Engineer: The target is a phosphopantetheine-binding protein from Paenibacillus: MGKNEILRVLEEIAEFEEEIVLEMDLKNDLEFDSLMYIDLAVKIKKITGREISAFELSNFNKVGDIVEFVGSLQK

The starting nanobody, numbered sequentially along its chain: EVQLVESGGGLVQAGESLRLSCAASGSVSDIRRMGWYRQPPGKQREGVAAIKSDGMLLYAESVKGRFAISKANAKNTVYLQMNSLRPEDTAVYYCKVRMPGSAYWGQGTQVTVSS

Co-folded model of the target and the binder:
């Protein structure tokens, strides 16, 4: 549930026309900005029930790092 | 081609309010997100608020509770109500509209808040 759902969330937020892959950089490849990290934080809370700040999320570099992080919260 | 026109900026004193508007015209279809960004003097542009096509609202923490974003779908217009303004809100405010495969920026409107 979590891995495919978080990838779909990232595709929705980035509005990226192609499939997002784990090696993509959030800032450089997907052009994440402060509002996009806020959006992501809201959606991660909905998926996992866990709070994380947009600031903390901005410290991740790659899509795969986010996927791995969200997976660890759902254990 | 899409054109964005911002209006409503100006000079106000701390504690006062302003309302920004941004009208999108031209080949506008399937707007996915409309929002406001700002560039304070000498700093990088930062996100302020956005409204998504599903009605979801996003706010930067620094403006939450003071600013309210809204839209008029029939006019392709987004508004930013800015209350309890502070000197640190001083910036050029830019409208941004995202559609499938594209994004457009307005030319910016100056907001200056004096103490």
């Amino acid at each position: 549930m979590g891995k495919n759902e978080i990838l779909r969330v990232l595709e929705e937020i980035a509005e990226f026309e192609e499939e997002i892959v784990l090696e993509m950089d959030l800032k450089n490849d997907l052009e994440f900005d402060s509002l996009m990290y806020i959006d992501l934080a809201v959606k991660i809370k909905k998926i996992t029930g866990r709070e994380i700040s947009a600031f903390e999320l901005s410290n991740f570099n790659k899509v795969g790092d986010i996927v791995e992080f969200v997976g660890s919260l759902q254990k | 081609e899409v054109q964005l026109v911002e209006s409503g900026g100006g000079l106000v004193q701390a504690g006062e309010s302003l309302r920004l508007s941004c009208a999108a015209s031209g080949s506008v279809s399937d707007i996915r997100r409309m929002g406001w960004y700002r560039q304070p003097p000498g700093k990088q542009r930062e996100g302020v608020a956005a409204i998504k096509s599903d009605g979801m609202l996003l706010y930067a923490e620094s403006v939450k509770g003071r600013f309210a974003i809204s839209k008029a779908n029939a006019k392709n217009t987004v508004y930013l109500q800015m209350n309890s303004l502070r000197p640190e809100d001083t910036a050029v405010y830019y409208c941004k509209v995202r559609m499938p495969g594209s994004a457009y920026w307005g030319q910016g409107t100056q907001v200056t808040v004096s103490s």

Analyst: All the structures and binding effects here are predicted by computation, not measured in a laboratory.

Engineer: What does S53R do? The binder's S53, in CDR2, has no steady contact with the target.

Analyst: Computed binding stays about level, so the starting design remains the running best. The arginine finds no lasting partner either, and binder R98 loses its salt bridge to target E15.

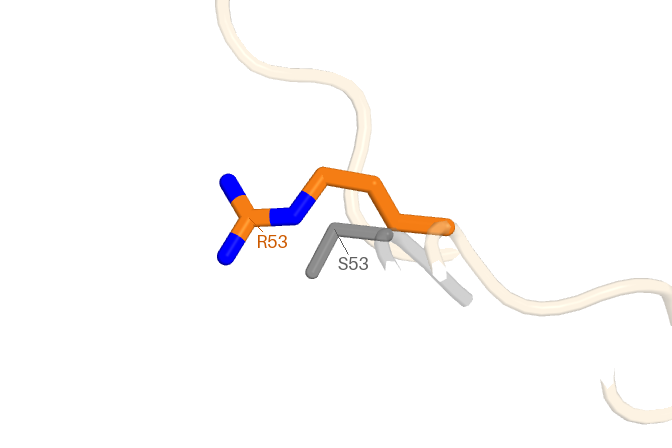
S53R, with no target residue near enough to draw; close-ups show old side chains gray, new ones orange and target residues blue. These views use one predicted model apiece and draw its polar contacts as dashes; the text follows the consensus of the predictions, so the two can differ.

Engineer: And G101A in CDR3, where the glycine grazes target E17?

Analyst: It is predicted to be harmless, but no better, and is set aside. Alanine grazes E17 too, while binder R98 gains a hydrogen bond to the backbone of target E15.

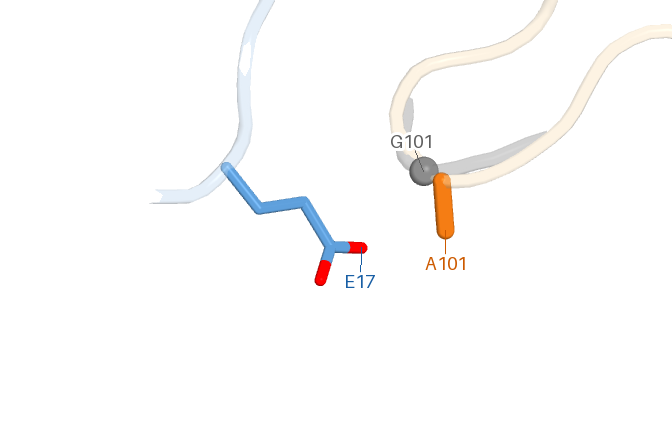
G101A beside target E17.

Engineer: How about R32A with M99Q? R32 in CDR1 rests against target E15, and M99 in CDR3 has no regular partner.

Analyst: The pair comes out ahead in the prediction and becomes the running best. A32 still rests on E15, and Q99 brushes it. Binder R98 loses its E15 salt bridge, but binder G101 gains a backbone-to-backbone hydrogen bond with that residue. CDR3 may sit better against this target loop, though neither replacement can take the credit alone.

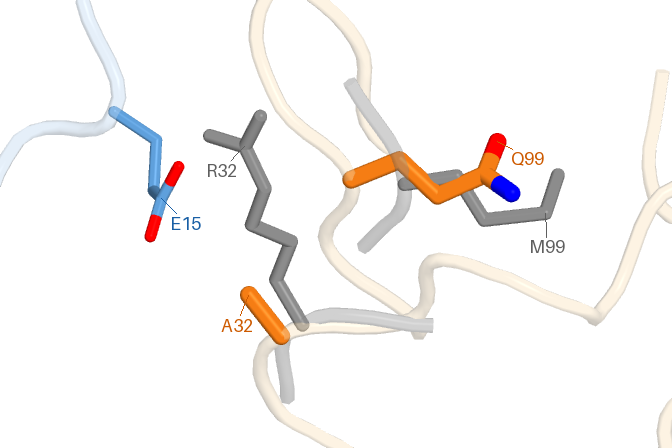
R32A and M99Q around target E15.

Engineer: Y59 in CDR2 lightly touches target L35 and I38. What happens with Y59I?

Analyst: Computed binding goes up, and the replacement is carried forward. Isoleucine touches the same residues just as lightly, but its neighbor L58 now packs against target L35. Any benefit may be indirect, through that hydrophobic contact.

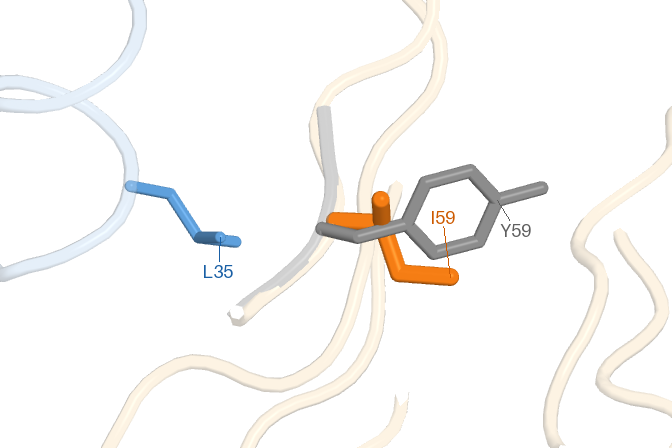
Y59I near target L35.

Engineer: Take R33S, A50P, K96R and P100R together. In CDR1, R33 hydrogen-bonds to the backbone of target I13, and in CDR2, A50 grazes target L35. In CDR3, K96 forms a salt bridge with target D33, and P100 brushes target E15 and E17.

Analyst: The predicted effect is strongly negative, and the variant is dropped. It has no reliable binding pose to read contacts from. Serine is probably too short to replace R33's bond, and proline could distort the strand at 50, but the causes cannot be separated.

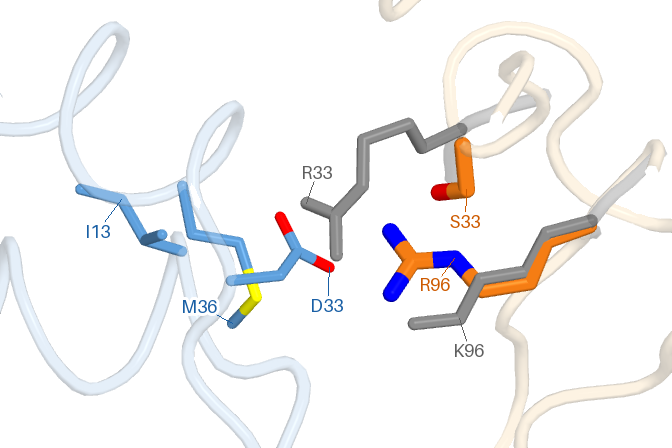
K96R and R33S overlaid on the running best's pose, with target I13, D33 and M36.

Engineer: What about A103S, at a CDR3 position with no stable target contact?

Analyst: It is predicted to be helpful and joins the running best. Serine makes no stable contact either, so the contacts leave this gain unexplained.

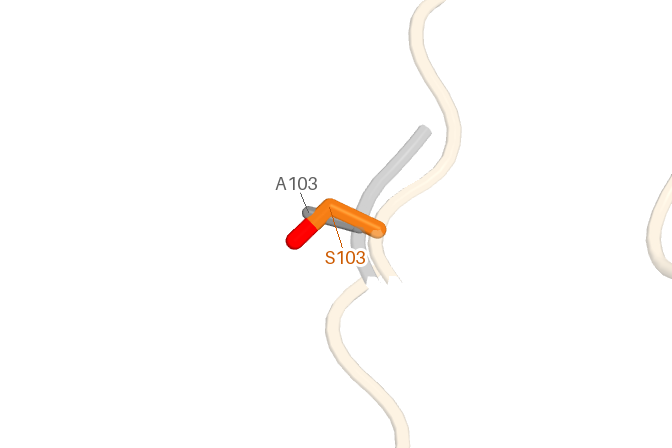
A103S, with no target residue close enough to show.

Engineer: L58 in CDR2 lies against target L35 and D39. How does L58Y fare?

Analyst: It falls far behind in the prediction, with no dependable pose, so leucine stays. As a lone replacement it is informative: the space against this target helix probably suits leucine's flexible, branched shape better than a large, rigid ring.

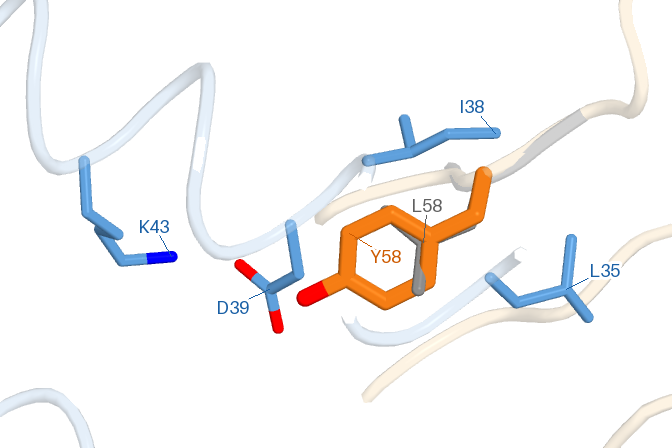
L58Y overlaid on the running best's pose, among target L35, I38, D39 and K43.

Engineer: Suppose A32R restores the original arginine, where alanine now packs against target E15.

Analyst: That is predicted to diminish binding sharply, and alanine is kept. Arginine does form a salt bridge with E15. However, binder R33 loses its bond to the target I13 backbone, and binder R98 loses both its backbone bond and its packing with E15. The long side chain seems to unsettle neighbors that matter more than the added charge pair.

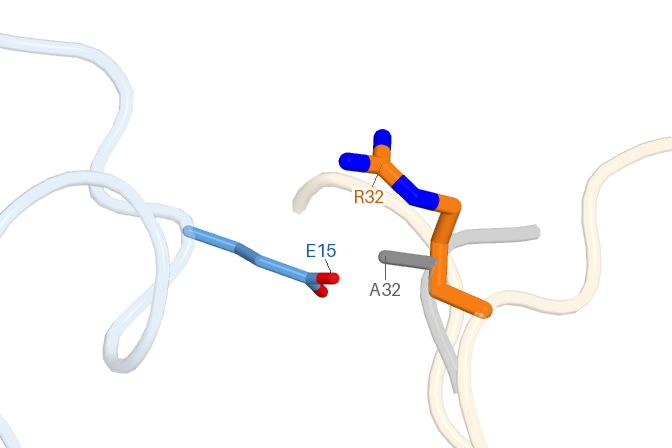
A32R next to target E15.

Engineer: And I59V, shortening the isoleucine that skims target L35 and I38?

Analyst: The predicted effect is neutral, and the running best stands. Valine skims only I38, which suggests that the light touch on L35 contributes little.

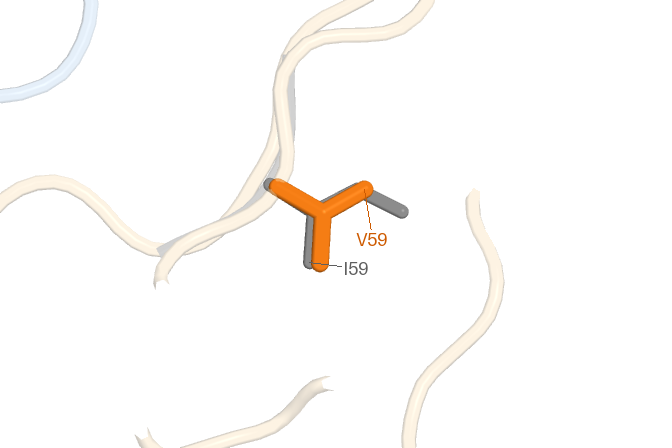
I59V, with no target residue within drawing range.

Engineer: What follows from R33H with Q99N? R33 bonds to the target I13 backbone, while Q99 only brushes target E15.

Analyst: Computed binding goes down steeply, no trustworthy pose emerges, and neither is kept. Histidine lacks arginine's reach and is mostly uncharged, which could matter near this acidic surface, although Q99N may share the blame.

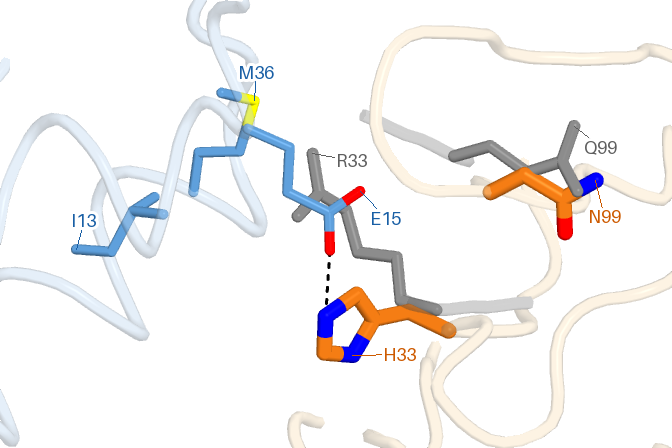
R33H and Q99N with target I13, E15 and M36.

Engineer: How does I59Y compare, putting tyrosine back where isoleucine lightly meets target L35 and I38?

Analyst: It comes out about even in the prediction, so isoleucine remains. Tyrosine makes the same faint contacts. This casts doubt on the earlier gain from Y59I, which may depend on the surrounding sequence.

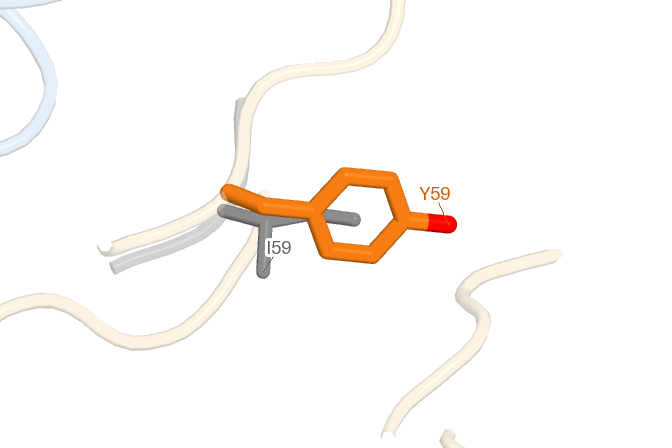
I59Y, shown without target residues because none is close enough.

Engineer: Consider A32R, S53A, M56E and I59Y. A32 rests on target E15, S53 has no steady partner, M56 in CDR2 packs against target D39 and V42, and I59 skims target L35 and I38.

Analyst: The set is predicted to be very harmful and is discarded. E56 forms a salt bridge with target K43, but gives up methionine's packing and puts negative charge near D39. R32 still rests on E15, A53 finds no partner, and Y59 skims only I38. Binder R98 gains packing on target M36, yet the backbone bonds from R33 to target I13 and R98 to E15 vanish, as does L58's packing on L35. A32R alone breaks those same bonds, so the cost of M56E is uncertain.

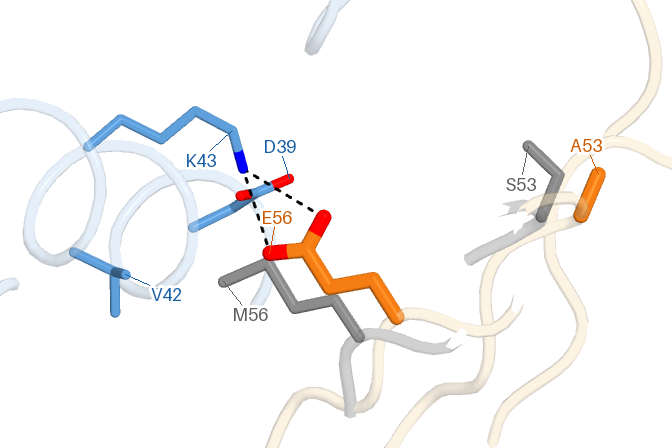
M56E and S53A with target D39, V42 and K43.

Engineer: What about D30G in CDR1, S53R in CDR2, and S102R and S103N in CDR3? None of the old residues contacts the target consistently.

Analyst: Together they are predicted to boost binding, making a new running best. N103 hydrogen-bonds to target E31, and binder R98 gains a salt bridge to it. R53 grazes target E15, while G30 and R102 have no steady partners. The E31 contacts could explain the gain, as could a more positive binder facing an acidic target, but no single replacement is isolated.

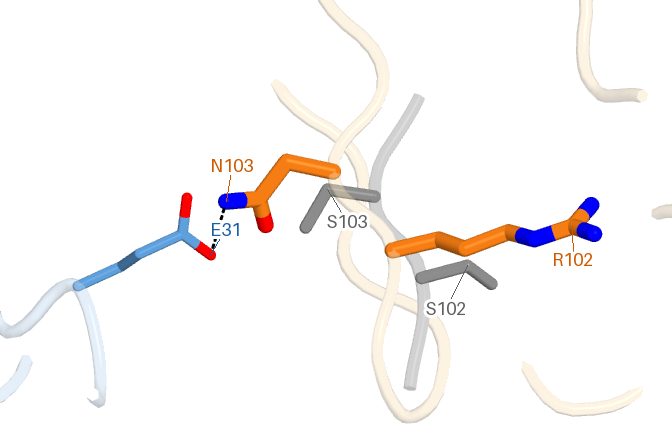
S103N and S102R with target E31.

Engineer: G101 shares a backbone-to-backbone hydrogen bond with target E15. What does G101Q bring?

Analyst: The predicted effect is negative, so glycine stays. Glutamine keeps that bond, packs against target F16 and E17, and bonds to the E17 backbone. These added contacts do not explain the decline. Perhaps the loop accommodates a small residue, like the earlier alanine, more easily.

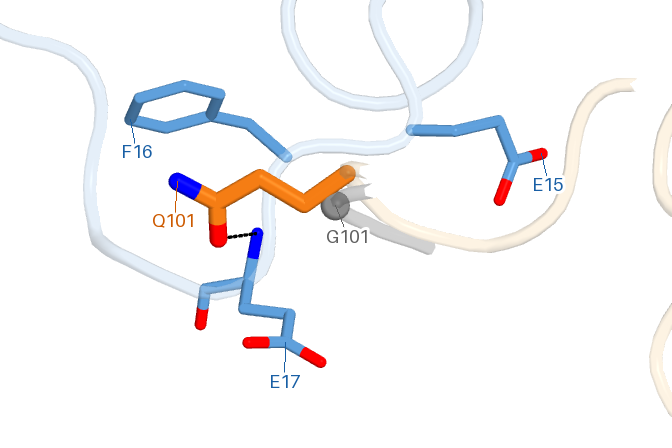
G101Q alongside target E15, F16 and E17.

Engineer: And A50M with I59L in CDR2? A50 grazes target L35, and I59 now grazes only target I38.

Analyst: Computed binding drops a long way, and the pair is left out. M50 packs against L35, and L59 brushes L35 and I38, but binder L58 loses its packing on L35 and binder M56 its packing on target D39. Methionine may crowd out its neighbors, though it is not tested alone.

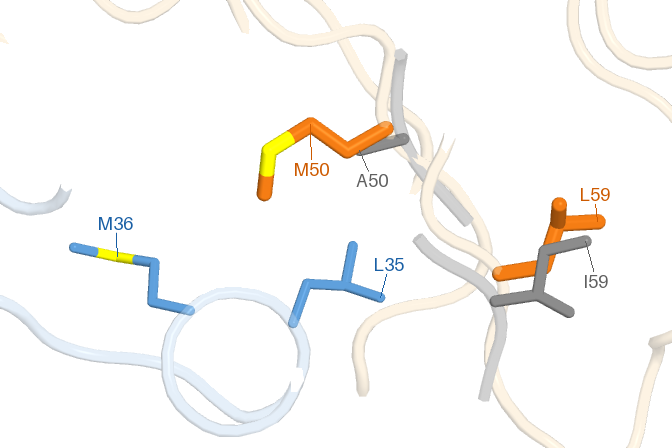
A50M and I59L with target L35 and M36.

Engineer: How do M56V, L58Y, Q99H and N103Y fare together? M56 lies against target D39 and V42, and L58 against target L35 and D39. Q99 brushes target E15, and N103 bonds to target E31.

Analyst: They land far behind in the prediction, without a credible pose, and are dropped. L58Y does that by itself, so little can be inferred about the other three.

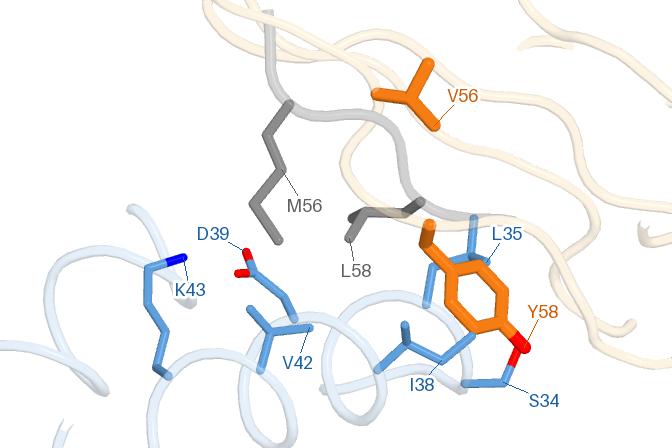
L58Y and M56V overlaid on the running best's pose, with target L35, I38, D39 and V42 among those drawn.

Engineer: Take A32R, M56L, I59Y and N103R. At present A32 rests on target E15, M56 covers target D39 and V42, I59 skims target I38, and N103 bonds to target E31.

Analyst: The predicted effect is heavily negative, leaving the running best unchanged. R32 keeps the packing, bonds to the E15 backbone and forms a salt bridge with target E17. L56 only grazes D39 and target K43, Y59 grazes I38, and R103 grazes E31. Binder R33 gains a salt bridge to target D33, R98 packs on target M36, and P100 on E17. But K52 stops packing on D39, and R33 and R98 again lose their backbone bonds to target I13 and E15, which new salt bridges apparently cannot replace.

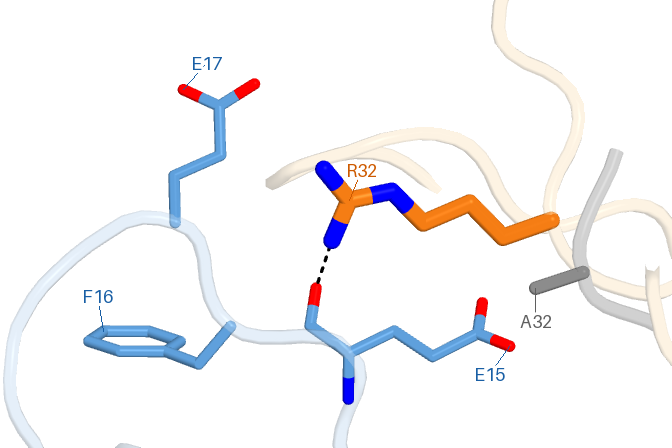
A32R beside target E15, F16 and E17.

Engineer: What about R33L, K52N, R98K and P100L? R33 bonds to the target I13 backbone. K52 in CDR2 packs and forms a salt bridge with target D39, close to the like-charged target K43. R98 in CDR3 bonds to the backbone of target A14 and E15, packs on E15 and pairs with target E31. P100 brushes E15.

Analyst: This combination is predicted to diminish binding greatly and is not kept. L33 has no steady contact. N52 packs and hydrogen-bonds with D39, without the salt bridge. K98 packs on A14 and E15 but bonds only to A14, perhaps because lysine cannot match arginine's spread of hydrogen-bond donors. L100's backbone bonds to E15, binder R53 forms a salt bridge with it, and G101's bond to it is no longer backbone-to-backbone. Binder L58 shifts from target L35 to I38, and M56 leaves D39. Too much changes to single out a cause.

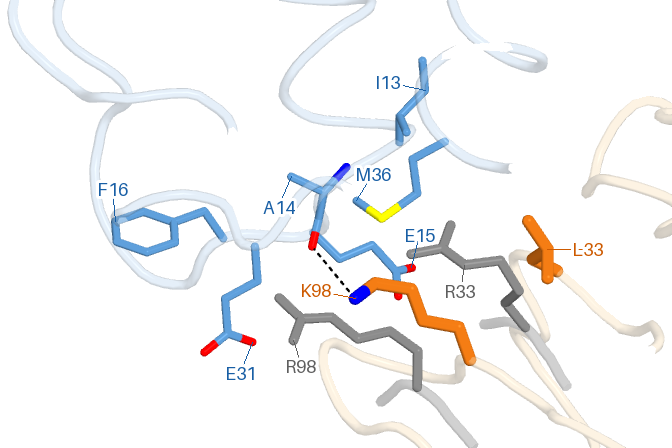
R98K and R33L with target I13, A14, E15, F16, E31 and M36.

Engineer: And R33K with G101S? R33 bonds to the target I13 backbone, and G101 bonds backbone-to-backbone with target E15.

Analyst: Computed binding goes down substantially, so neither is adopted. S101 keeps its bond, adds others to the backbone of E15 and target E17, and packs on E17. K33 merely grazes target M36, and binder M56 loses its packing on target D39. Positive charge alone may be insufficient at 33, though serine could also contribute.

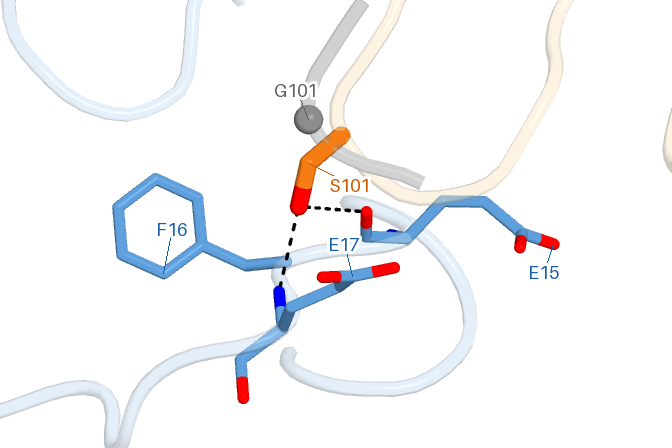
G101S near target E15, F16 and E17.

Engineer: Which design is best overall, and what does this target want from a binder?

Analyst: The best carries D30G, R32A, S53R, Y59I, M99Q, S102R and A103N. It is predicted to bind far better than the start, with a confidently modelled interface: EVQLVESGGGLVQAGESLRLSCAASGSVSGIARMGWYRQPPGKQREGVAAIKRDGMLLIAESVKGRFAISKANAKNTVYLQMNSLRPEDTAVYYCKVRQPGRNYWGQGTQVTVSS

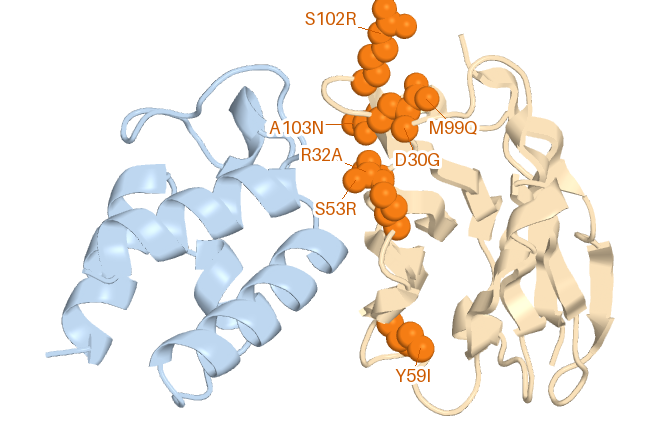
The final complex, target pale blue and binder pale orange, with side chains that differ from the start as orange spheres.

Analyst: The predictions favor a binder that holds the backbone of target I13, A14 and E15 through R33, R98 and G101. Arginine appears preferred at 33 and 98, although both are only replaced alongside other residues. Small residues suit 32 and 101.

On the target's helical side, the predictions favor L58 against L35 and D39, M56 against D39 and V42, and K52 pairing with D39. Binder K96 pairs with target D33, while R98 and N103 engage target E31. The framework's Y37 contacts target D33 and L35, and its G47 bonds to target S34, though neither is varied. Position 59 tolerates isoleucine, valine or tyrosine.

The clearest things to avoid are arginine at 32, tyrosine at 58 and glutamine at 101, with weaker evidence against bulk at 50 and an acid at 56. Extra contacts and salt bridges are not favored when they displace the backbone bonds and packing already in place.